Biochemist: The target is a DUF5659 domain-containing protein from a Thorarchaeota archaeon.

Target sequence: MESYKTSDIVLAAYLRLSGCQIIGIEKEGRQGTFVFASVDESLIRTFGLGNATVEPVAFHGAIRQLTTSVRLVDA

Starting antibody Fv: VH: EVQLVESGGGLVQPGGSLRLSCAASGFTSSNYADHWVRQAPGKGLEWVASIFTWIGLPSYADSVKGRFTISADTSKNTAYLQMNSLRAEDTAVYYCARIEFSDGDSGYLQPSDIYWGQGTLVTVSS VL: DIQMTQSPSSLSASVGDRVTITCRASQSIDDYLAWYQQKPGKAPKLLIYSASTLRSGVPSRFSGSRSGTDFTLTISSLQPEDFATYYCQQLRLPSTFGQGTKVEIK

Predicted complex (target, then binder):
């Protein structure tokens, strides 16, 4: 089981709404990298091809939650 | 009206374990963090641990890392603090606190109101 | 970790005096600061959140302000019920409290 890291908050919100579990946030300065326990590669492919869909209100909420989490973590 | 109620404190020997509970009622927000804060007799407030319920990530004070585990059961609206390998210096009143977060114009959530329970005493003594 | 330096450790003042308590953060905490009042044997009581927002039901003689990493709690006219210990808390993670300020009424 391999962890997956991304600093792309749009992808991170999509992965979270798709049920992937965040296990950490790595921070360098103001930039946060989300660490997921594992991610099915099909989700990454779907996102990369422009085929990902989300419910808009949930997505907006996820973006705000993740942005806030990065701000709260001390460097 | 909102309420936080701690339970699970008591007398325990060094090296022992206790599990504290913080039962919440009357809250309507889904964006919150639960904290444990302790106060040794005659001393100031010391933050112990936090968990942000939207992401489930815990954070701990250095003094308790590896010995204490914070968790939350959102279906029961309850936070827990599992305390293992207890030491005399862990003797304190333990409070739970809930920090609510609200939307602002800034693109991220802001801390807003903060609620406290009345505390539960943990005594670690032979 | 973010250190919170609170001053003074204690003070004595008369009813009607203006009292100022300060907390300095060792790095930026934005507005993630709360002020509490605590009386012996009681849980802390929130006075101010988000650095400057007065909690509903708290008397208007209490106010909070921020200048960069310096935060101030002001009691504009001290009342007998205001003798207590006051704490600041920064709410980033790991969170930290100031060491407290004991306010005694002369």
């Amino acid at each position: 089981m391999e962890s997956y890291k991304t600093s792309d908050i749009v992808l991170a919100a999509y992965l979270r709404l798709s049920g992937c579990q965040i296990i950490g946030i790595e921070k360098e300065g103001r930039q946060g990298t989300f660490v997921f326990a594992s991610v099915d590669e099909s989700l990454i492919r779907t996102f990369g091809l422009g085929n990902a869909t989300v419910e808009p209100v949930a997505f907006h909420g996820a973006i705000r939650q993740l942005t806030t989490s990065v701000r709260l973590v001390d460097a | 009206e909102v309420q936080l109620v701690e339970s699970g404190g008591g007398l325990v020997q060094p090296g022992g374990s206790l599990r504290l509970s913080c039962a919440a009622s009357g809250f309507t927000s889904s964006n919150y963090a639960d904290h444990w804060v302790r106060q040794a007799p005659g001393k100031g407030l010391e933050w112990v641990a936090s968990i942000f319920t939207w992401i489930g990530l815990p954070s701990y004070a250095d003094s308790v890392k590896g010995r204490f585990t914070i968790s939350a059961d959102t279906s029961k609206n309850t936070a827990y603090l599992q305390m293992n390998s207890l030491r005399a210096e862990d003797t304190a009143v333990y409070y739970c606190a809930r920090i609510e977060f609200s939307d602002g114009d800034s693109g991220y959530l802001q801390p807003s109101d903060i609620y406290w329970g009345q505390g539960t005493l943990v005594t670690v003594s032979s | 970790d973010i250190q919170m330096t609170q001053s003074p450790s204690s003070l004595s003042a008369s009813v009607g005096d203006r009292v100022t308590i300060t907390c300095r953060a060792s790095q930026s905490i934005d507005d993630y600061l709360a002020w509490y009042q605590q009386k012996p044997g009681k849980a802390p009581k929130l006075l101010i959140y988000s650095a400057s927002t007065l909690r509903s039901g708290v008397p208007s003689r209490f106010s909070g302000s921020r200048s960069g990493t310096d935060f101030t709690l002001t009691i504009s006219s001290l009342q007998p019920e205001d003798f207590a210990t006051y704490y600041c808390q920064q709410l980033r993670l790991p969170s930290t409290f100031g060491q407290g300020t004991k306010v005694e009424i002369k």

All structures and binding effects discussed here are inferred by computation, not measured.

With each chain numbered sequentially, what does heavy N31G do?

Structural biologist: Heavy N31, in CDR-H1, hydrogen-bonds to target Q65. The substitution is a predicted loss, so the starting design remains our template. Glycine makes no lasting contact, and heavy W54 also loses its bond to the target Q65 backbone. The asparagine probably helps hold this patch together.

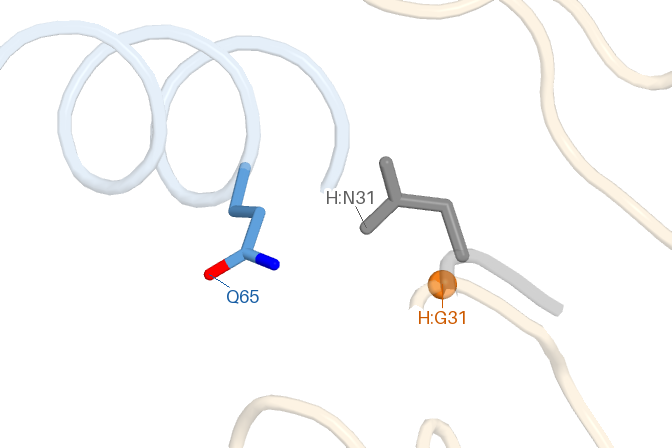
Heavy N31G beside target Q65, with the old side chain gray, the new one orange and target residues blue. Each close-up shows one of several predicted models, with close polar atoms joined by dashes; some don't hold up in repeat predictions, and the text doesn't count them.

Biochemist: What about heavy Q110T?

Structural biologist: This CDR-H3 glutamine has no persistent contact with the target. The prediction is essentially unchanged, and the template stays. Threonine makes none either, which may be why it matters little.

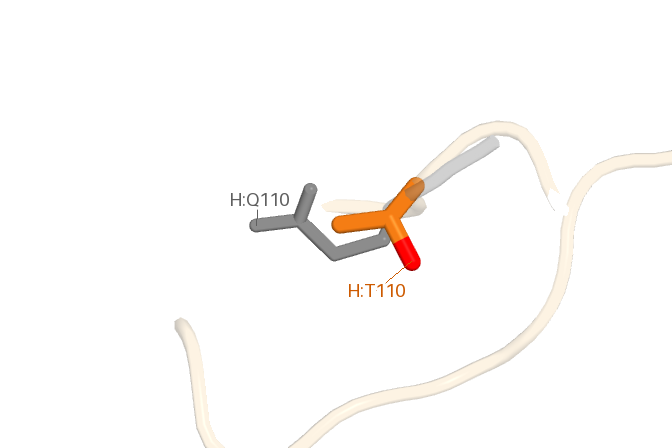
Heavy Q110T, with no target residue near enough to draw.

Biochemist: And heavy L57V, in CDR-H2?

Structural biologist: The leucine lies along target I22, I23, G24 and I25. With valine the modelled interaction gets weaker, so leucine stays. Valine reaches only I23 and G24, and is probably too short to cover this hydrophobic stretch.

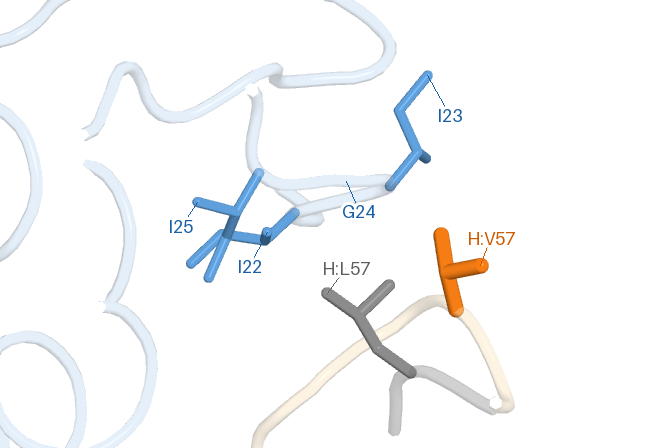
Heavy L57V with target I22, I23, G24 and I25.

Biochemist: How does heavy Y108W fare?

Structural biologist: This CDR-H3 tyrosine rests against T67, T68 and R71 on a target helix, and hydrogen-bonds to R71. The variant scores about level and is set aside. Tryptophan covers the same residues, with a backbone bond to target R64 replacing the R71 bond, while heavy L57 loses target I22. Aromatic coverage may matter more than the hydroxyl.

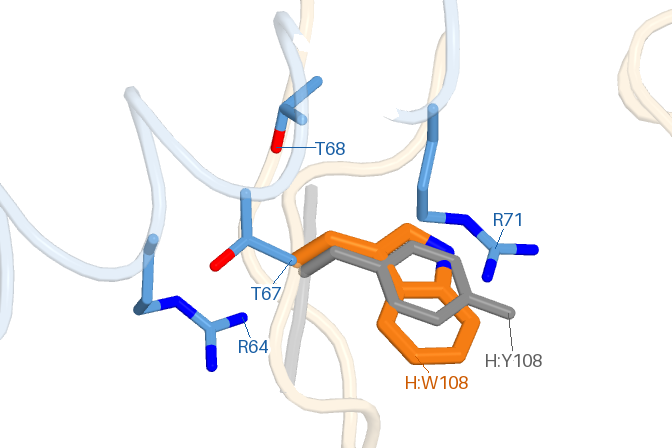
Heavy Y108W with target R64, T67, T68 and R71.

Biochemist: What if light R92M, L93I and P94T come together in CDR-L3?

Structural biologist: Light R92 touches target L72, bonds to the backbones of R71 and V73, and sits near the like-charged K27. Light L93 pairs its backbone with target L72 and D74, and light P94 grazes D74. There is no clear predicted change, so the template stands.

Methionine keeps only the L72 contact. Isoleucine retains the L72 backbone bond and touches L72 and V73, while threonine hydrogen-bonds to D74. Heavy W54 gains target L72 and heavy G107 bonds to target T67, but heavy W54, F101 and Y108 leave target T68. These shifts may cancel.

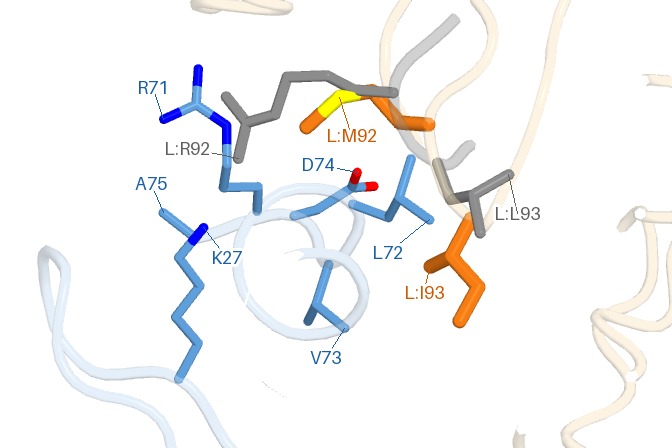
Light R92M and L93I with target K27 and R71 through A75.

Biochemist: What happens with light Y32F?

Structural biologist: This CDR-L1 tyrosine leans on target L72. The modelled interaction holds steady, and the substitution is not adopted. Phenylalanine makes the same contact, suggesting that the hydroxyl adds little.

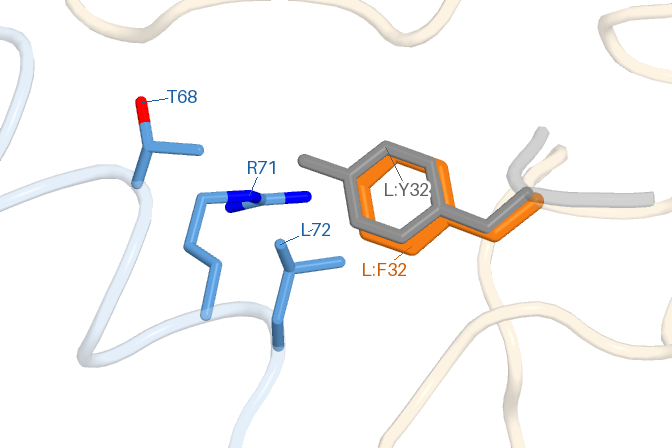
Light Y32F with target T68, R71 and L72.

Biochemist: And heavy A33V?

Structural biologist: The alanine, in CDR-H1, has no stable target contact. The variant is a predicted gain and becomes the template. Valine has none either, but heavy F52, I55 and L109 now reach target V73, R16 and R64, respectively, while heavy L57 loses target I22. The extra bulk may reposition neighbouring loops.

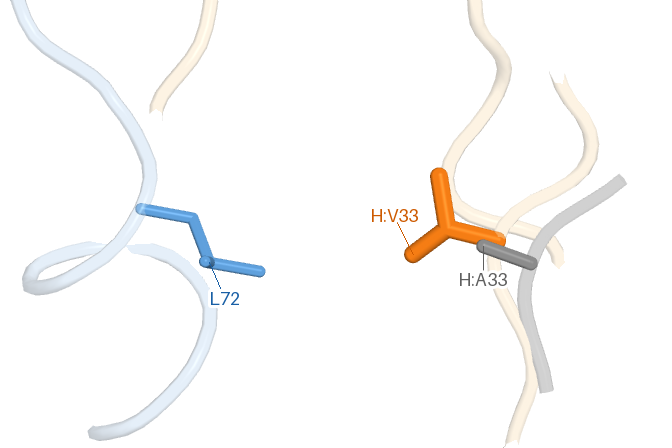
Heavy A33V with target L72.

Biochemist: What does light S28E do?

Structural biologist: This CDR-L1 serine does not engage the target. The score hardly moves, and serine stays. Glutamate finds no lasting partner, so its charge apparently goes unused.

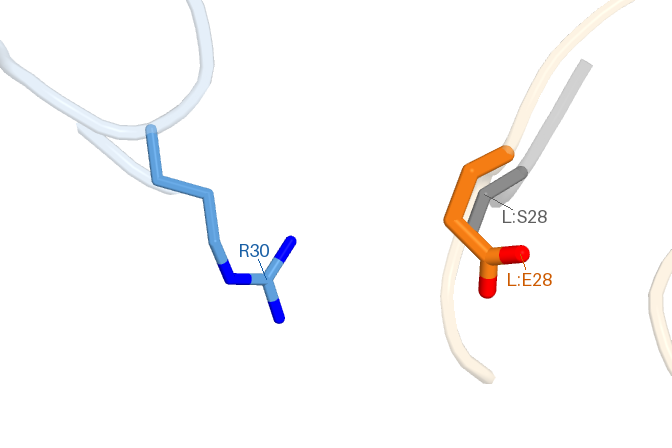
Light S28E with target R30.

Biochemist: How about heavy F52I?

Structural biologist: The CDR-H2 phenylalanine now touches target S69, L72 and V73. The modelled interaction gets stronger, and isoleucine joins the template. It touches only L72, so the contacts alone do not explain the gain. A smaller, branched hydrophobe may fit more comfortably.

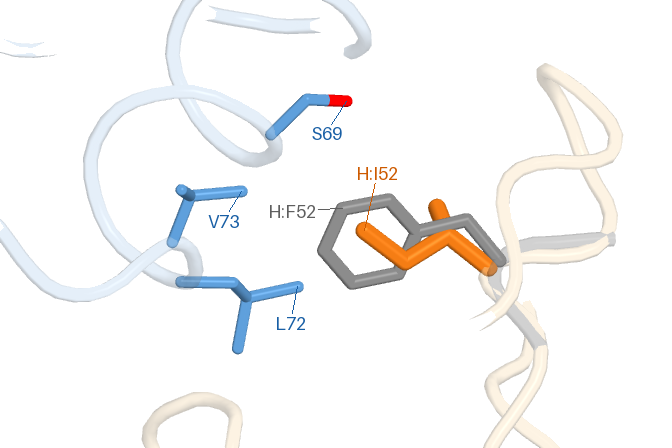
Heavy F52I with target S69, L72 and V73.

Biochemist: And light D30S, in CDR-L1?

Structural biologist: The aspartate forms a salt bridge with target R71. The predicted effect is neutral, so the template keeps it. Serine only brushes R71, while light R92 gains a salt bridge to target D74, which may compensate.

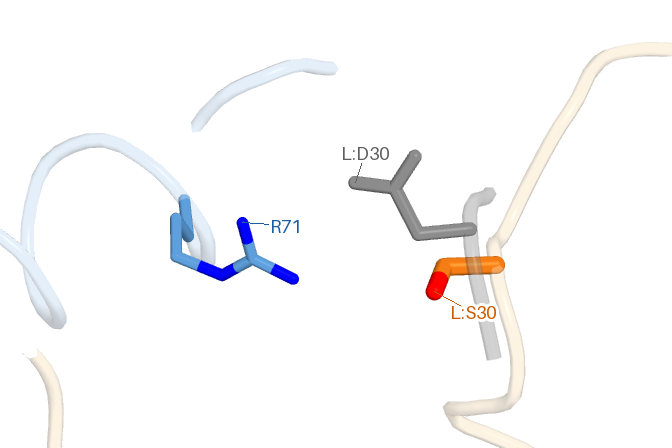
Light D30S with target R71.

Biochemist: What comes of light L93Y?

Structural biologist: The leucine makes backbone hydrogen bonds with target L72 and D74. The variant is comparable by the score and is not retained. Tyrosine preserves both bonds and adds contact with L72, while light Y32 reaches target R71. This position seems to work mainly through its backbone.

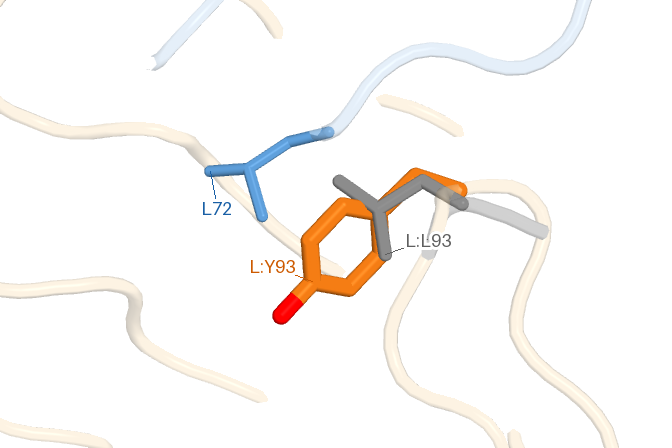
Light L93Y with target L72.

Biochemist: What about combining heavy W54N, heavy Y108D and light D30Q?

Structural biologist: Heavy W54, in CDR-H2, covers target Q65, T68 and L72, and hydrogen-bonds with R16, Q65 and S69. Heavy Y108 covers target T67, T68 and R71, bonding with R64 and R71. Light D30 pairs with target R71. The result is a large predicted loss, and the template is unchanged.

Heavy N54 retains only its backbone bond to target R16 and contact with Q65. Heavy D108 has just a salt bridge to target R71, and light Q30 has no steady partner. Some contacts appear elsewhere, but heavy L109 loses its bond to target T68. Stripping both aromatic rings from the helix is the likely cause, though no substitution can be blamed alone.

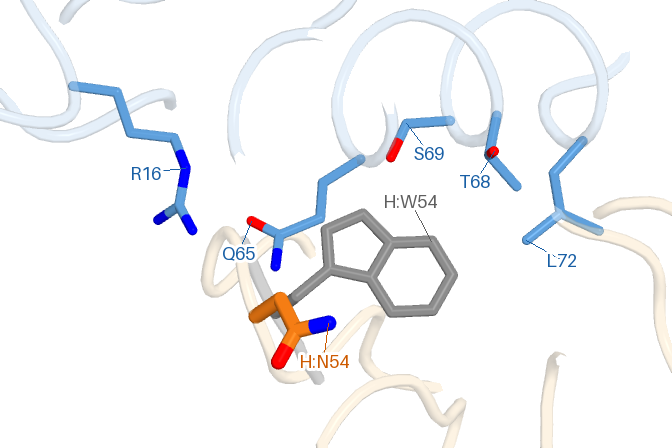
Heavy W54N with target R16, Q65, T68, S69 and L72.

Biochemist: How does heavy Y108H compare?

Structural biologist: The tyrosine again starts against target T67, T68 and R71, bonded to R64 and R71. The modelled interaction is about as strong, and tyrosine stays. Histidine loses only the R71 hydrogen bond. Together with tryptophan, it suggests that various rings can serve here.

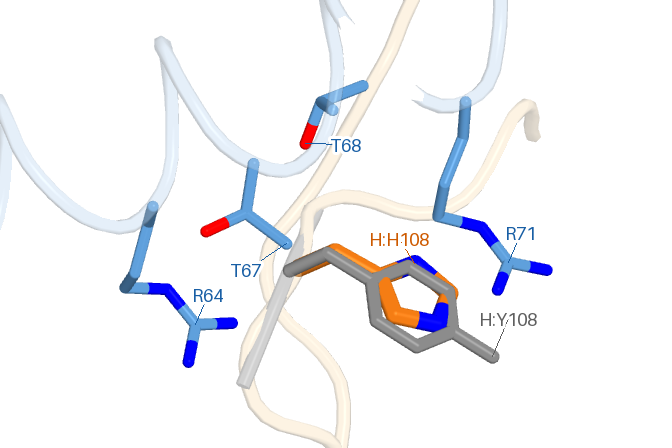
Heavy Y108H with target R64, T67, T68 and R71.

Biochemist: And light R92K?

Structural biologist: The arginine sits near target K27 and bonds to the R71 and V73 backbones. The prediction changes little, so the template stands. Lysine keeps the R71 bond and touches L72, while light Q27 gains a bond to target D74. It looks like an even trade.

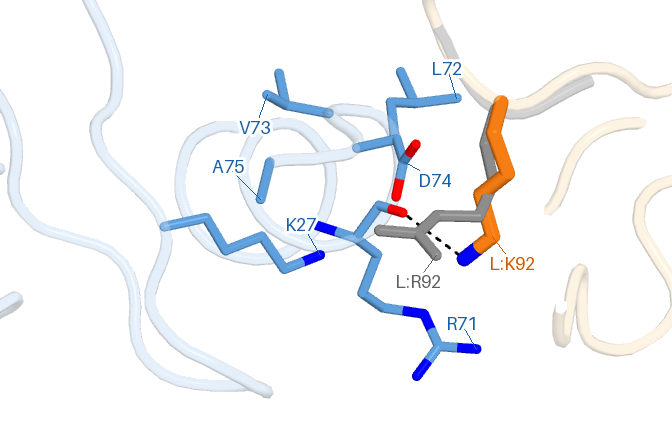
Light R92K with target K27 and R71 through A75.

Biochemist: What if heavy Y32F, light Y32N and light R92K are combined?

Structural biologist: Heavy Y32, in CDR-H1, has no regular target partner. Light Y32 touches target L72, and light R92 bonds to target R71 and V73. This variant is superior by the score, and all three substitutions enter the template.

Neither heavy F32 nor light N32 holds a target contact, and light K92 is merely near the like-charged target K27. Heavy I52 gains target S69, while light D30 loses its bridge to target R71. These contacts do not explain the gain. Since light R92K alone is neutral, at least one of the other substitutions probably contributes.

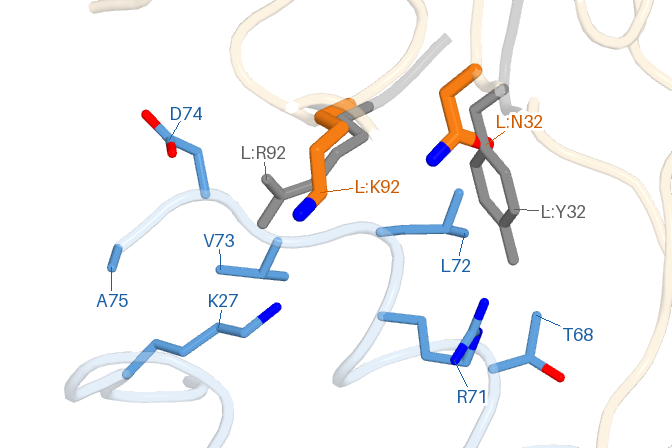
Light R92K and Y32N with target K27, T68 and R71 through A75.

Biochemist: What does light D30Q do by itself?

Structural biologist: In this template the aspartate forms a salt bridge with target R30. There is neither a clear predicted gain nor a loss, and aspartate stays. Glutamine only skims target R71. As with serine, a salt bridge from this position appears dispensable.

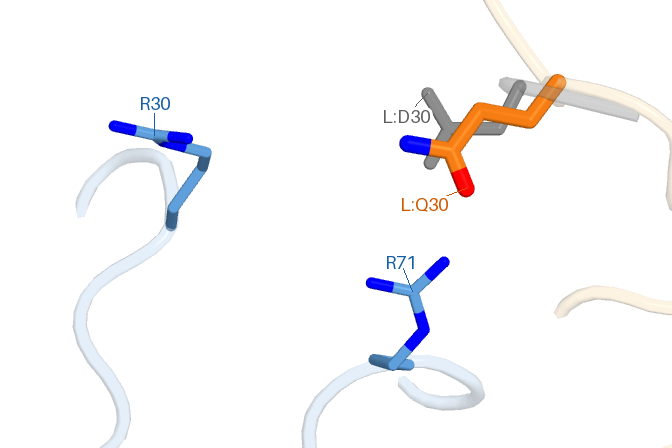
Light D30Q with target R30 and R71.

Biochemist: Which design comes out best overall?

Structural biologist: The one carrying heavy Y32F, A33V and F52I with light Y32N and R92K. It is far superior to the start by the score, and its interface is predicted with confidence.

Its sequence: VH: EVQLVESGGGLVQPGGSLRLSCAASGFTSSNFVDHWVRQAPGKGLEWVASIITWIGLPSYADSVKGRFTISADTSKNTAYLQMNSLRAEDTAVYYCARIEFSDGDSGYLQPSDIYWGQGTLVTVSS VL: DIQMTQSPSSLSASVGDRVTITCRASQSIDDNLAWYQQKPGKAPKLLIYSASTLRSGVPSRFSGSRSGTDFTLTISSLQPEDFATYYCQQLKLPSTFGQGTKVEIK

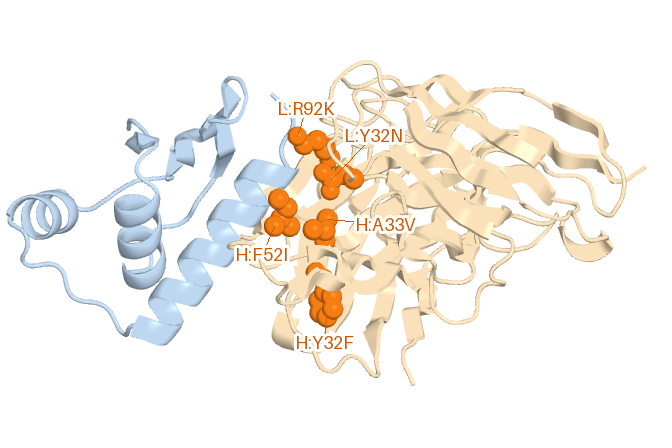
The final complex, with the target pale blue, the binder pale orange and side chains that differ from the start as orange spheres.

Biochemist: So what does this target want from a binder?

Structural biologist: The predictions favor hydrophobic coverage of the target helix from R64 to L72, supplied by heavy W54, F101, L109 and a ring at heavy 108, where tyrosine, tryptophan and histidine all serve. They prefer isoleucine to phenylalanine at heavy 52, valine to alanine at heavy 33, and leucine to valine at heavy 57, beside target I23 and I25.

Polar contacts surround this core. Heavy N31 bonds to target Q65, and the light L93 backbone pairs with target L72 and D74. Heavy D103 bridges to target R64, although no variant tests its importance.

The predictions argue against removing the heavy N31 side chain, shortening heavy L57, or replacing heavy W54 and Y108 together with small polar residues. Changing the charge at light 28 or 30 offers little predicted benefit.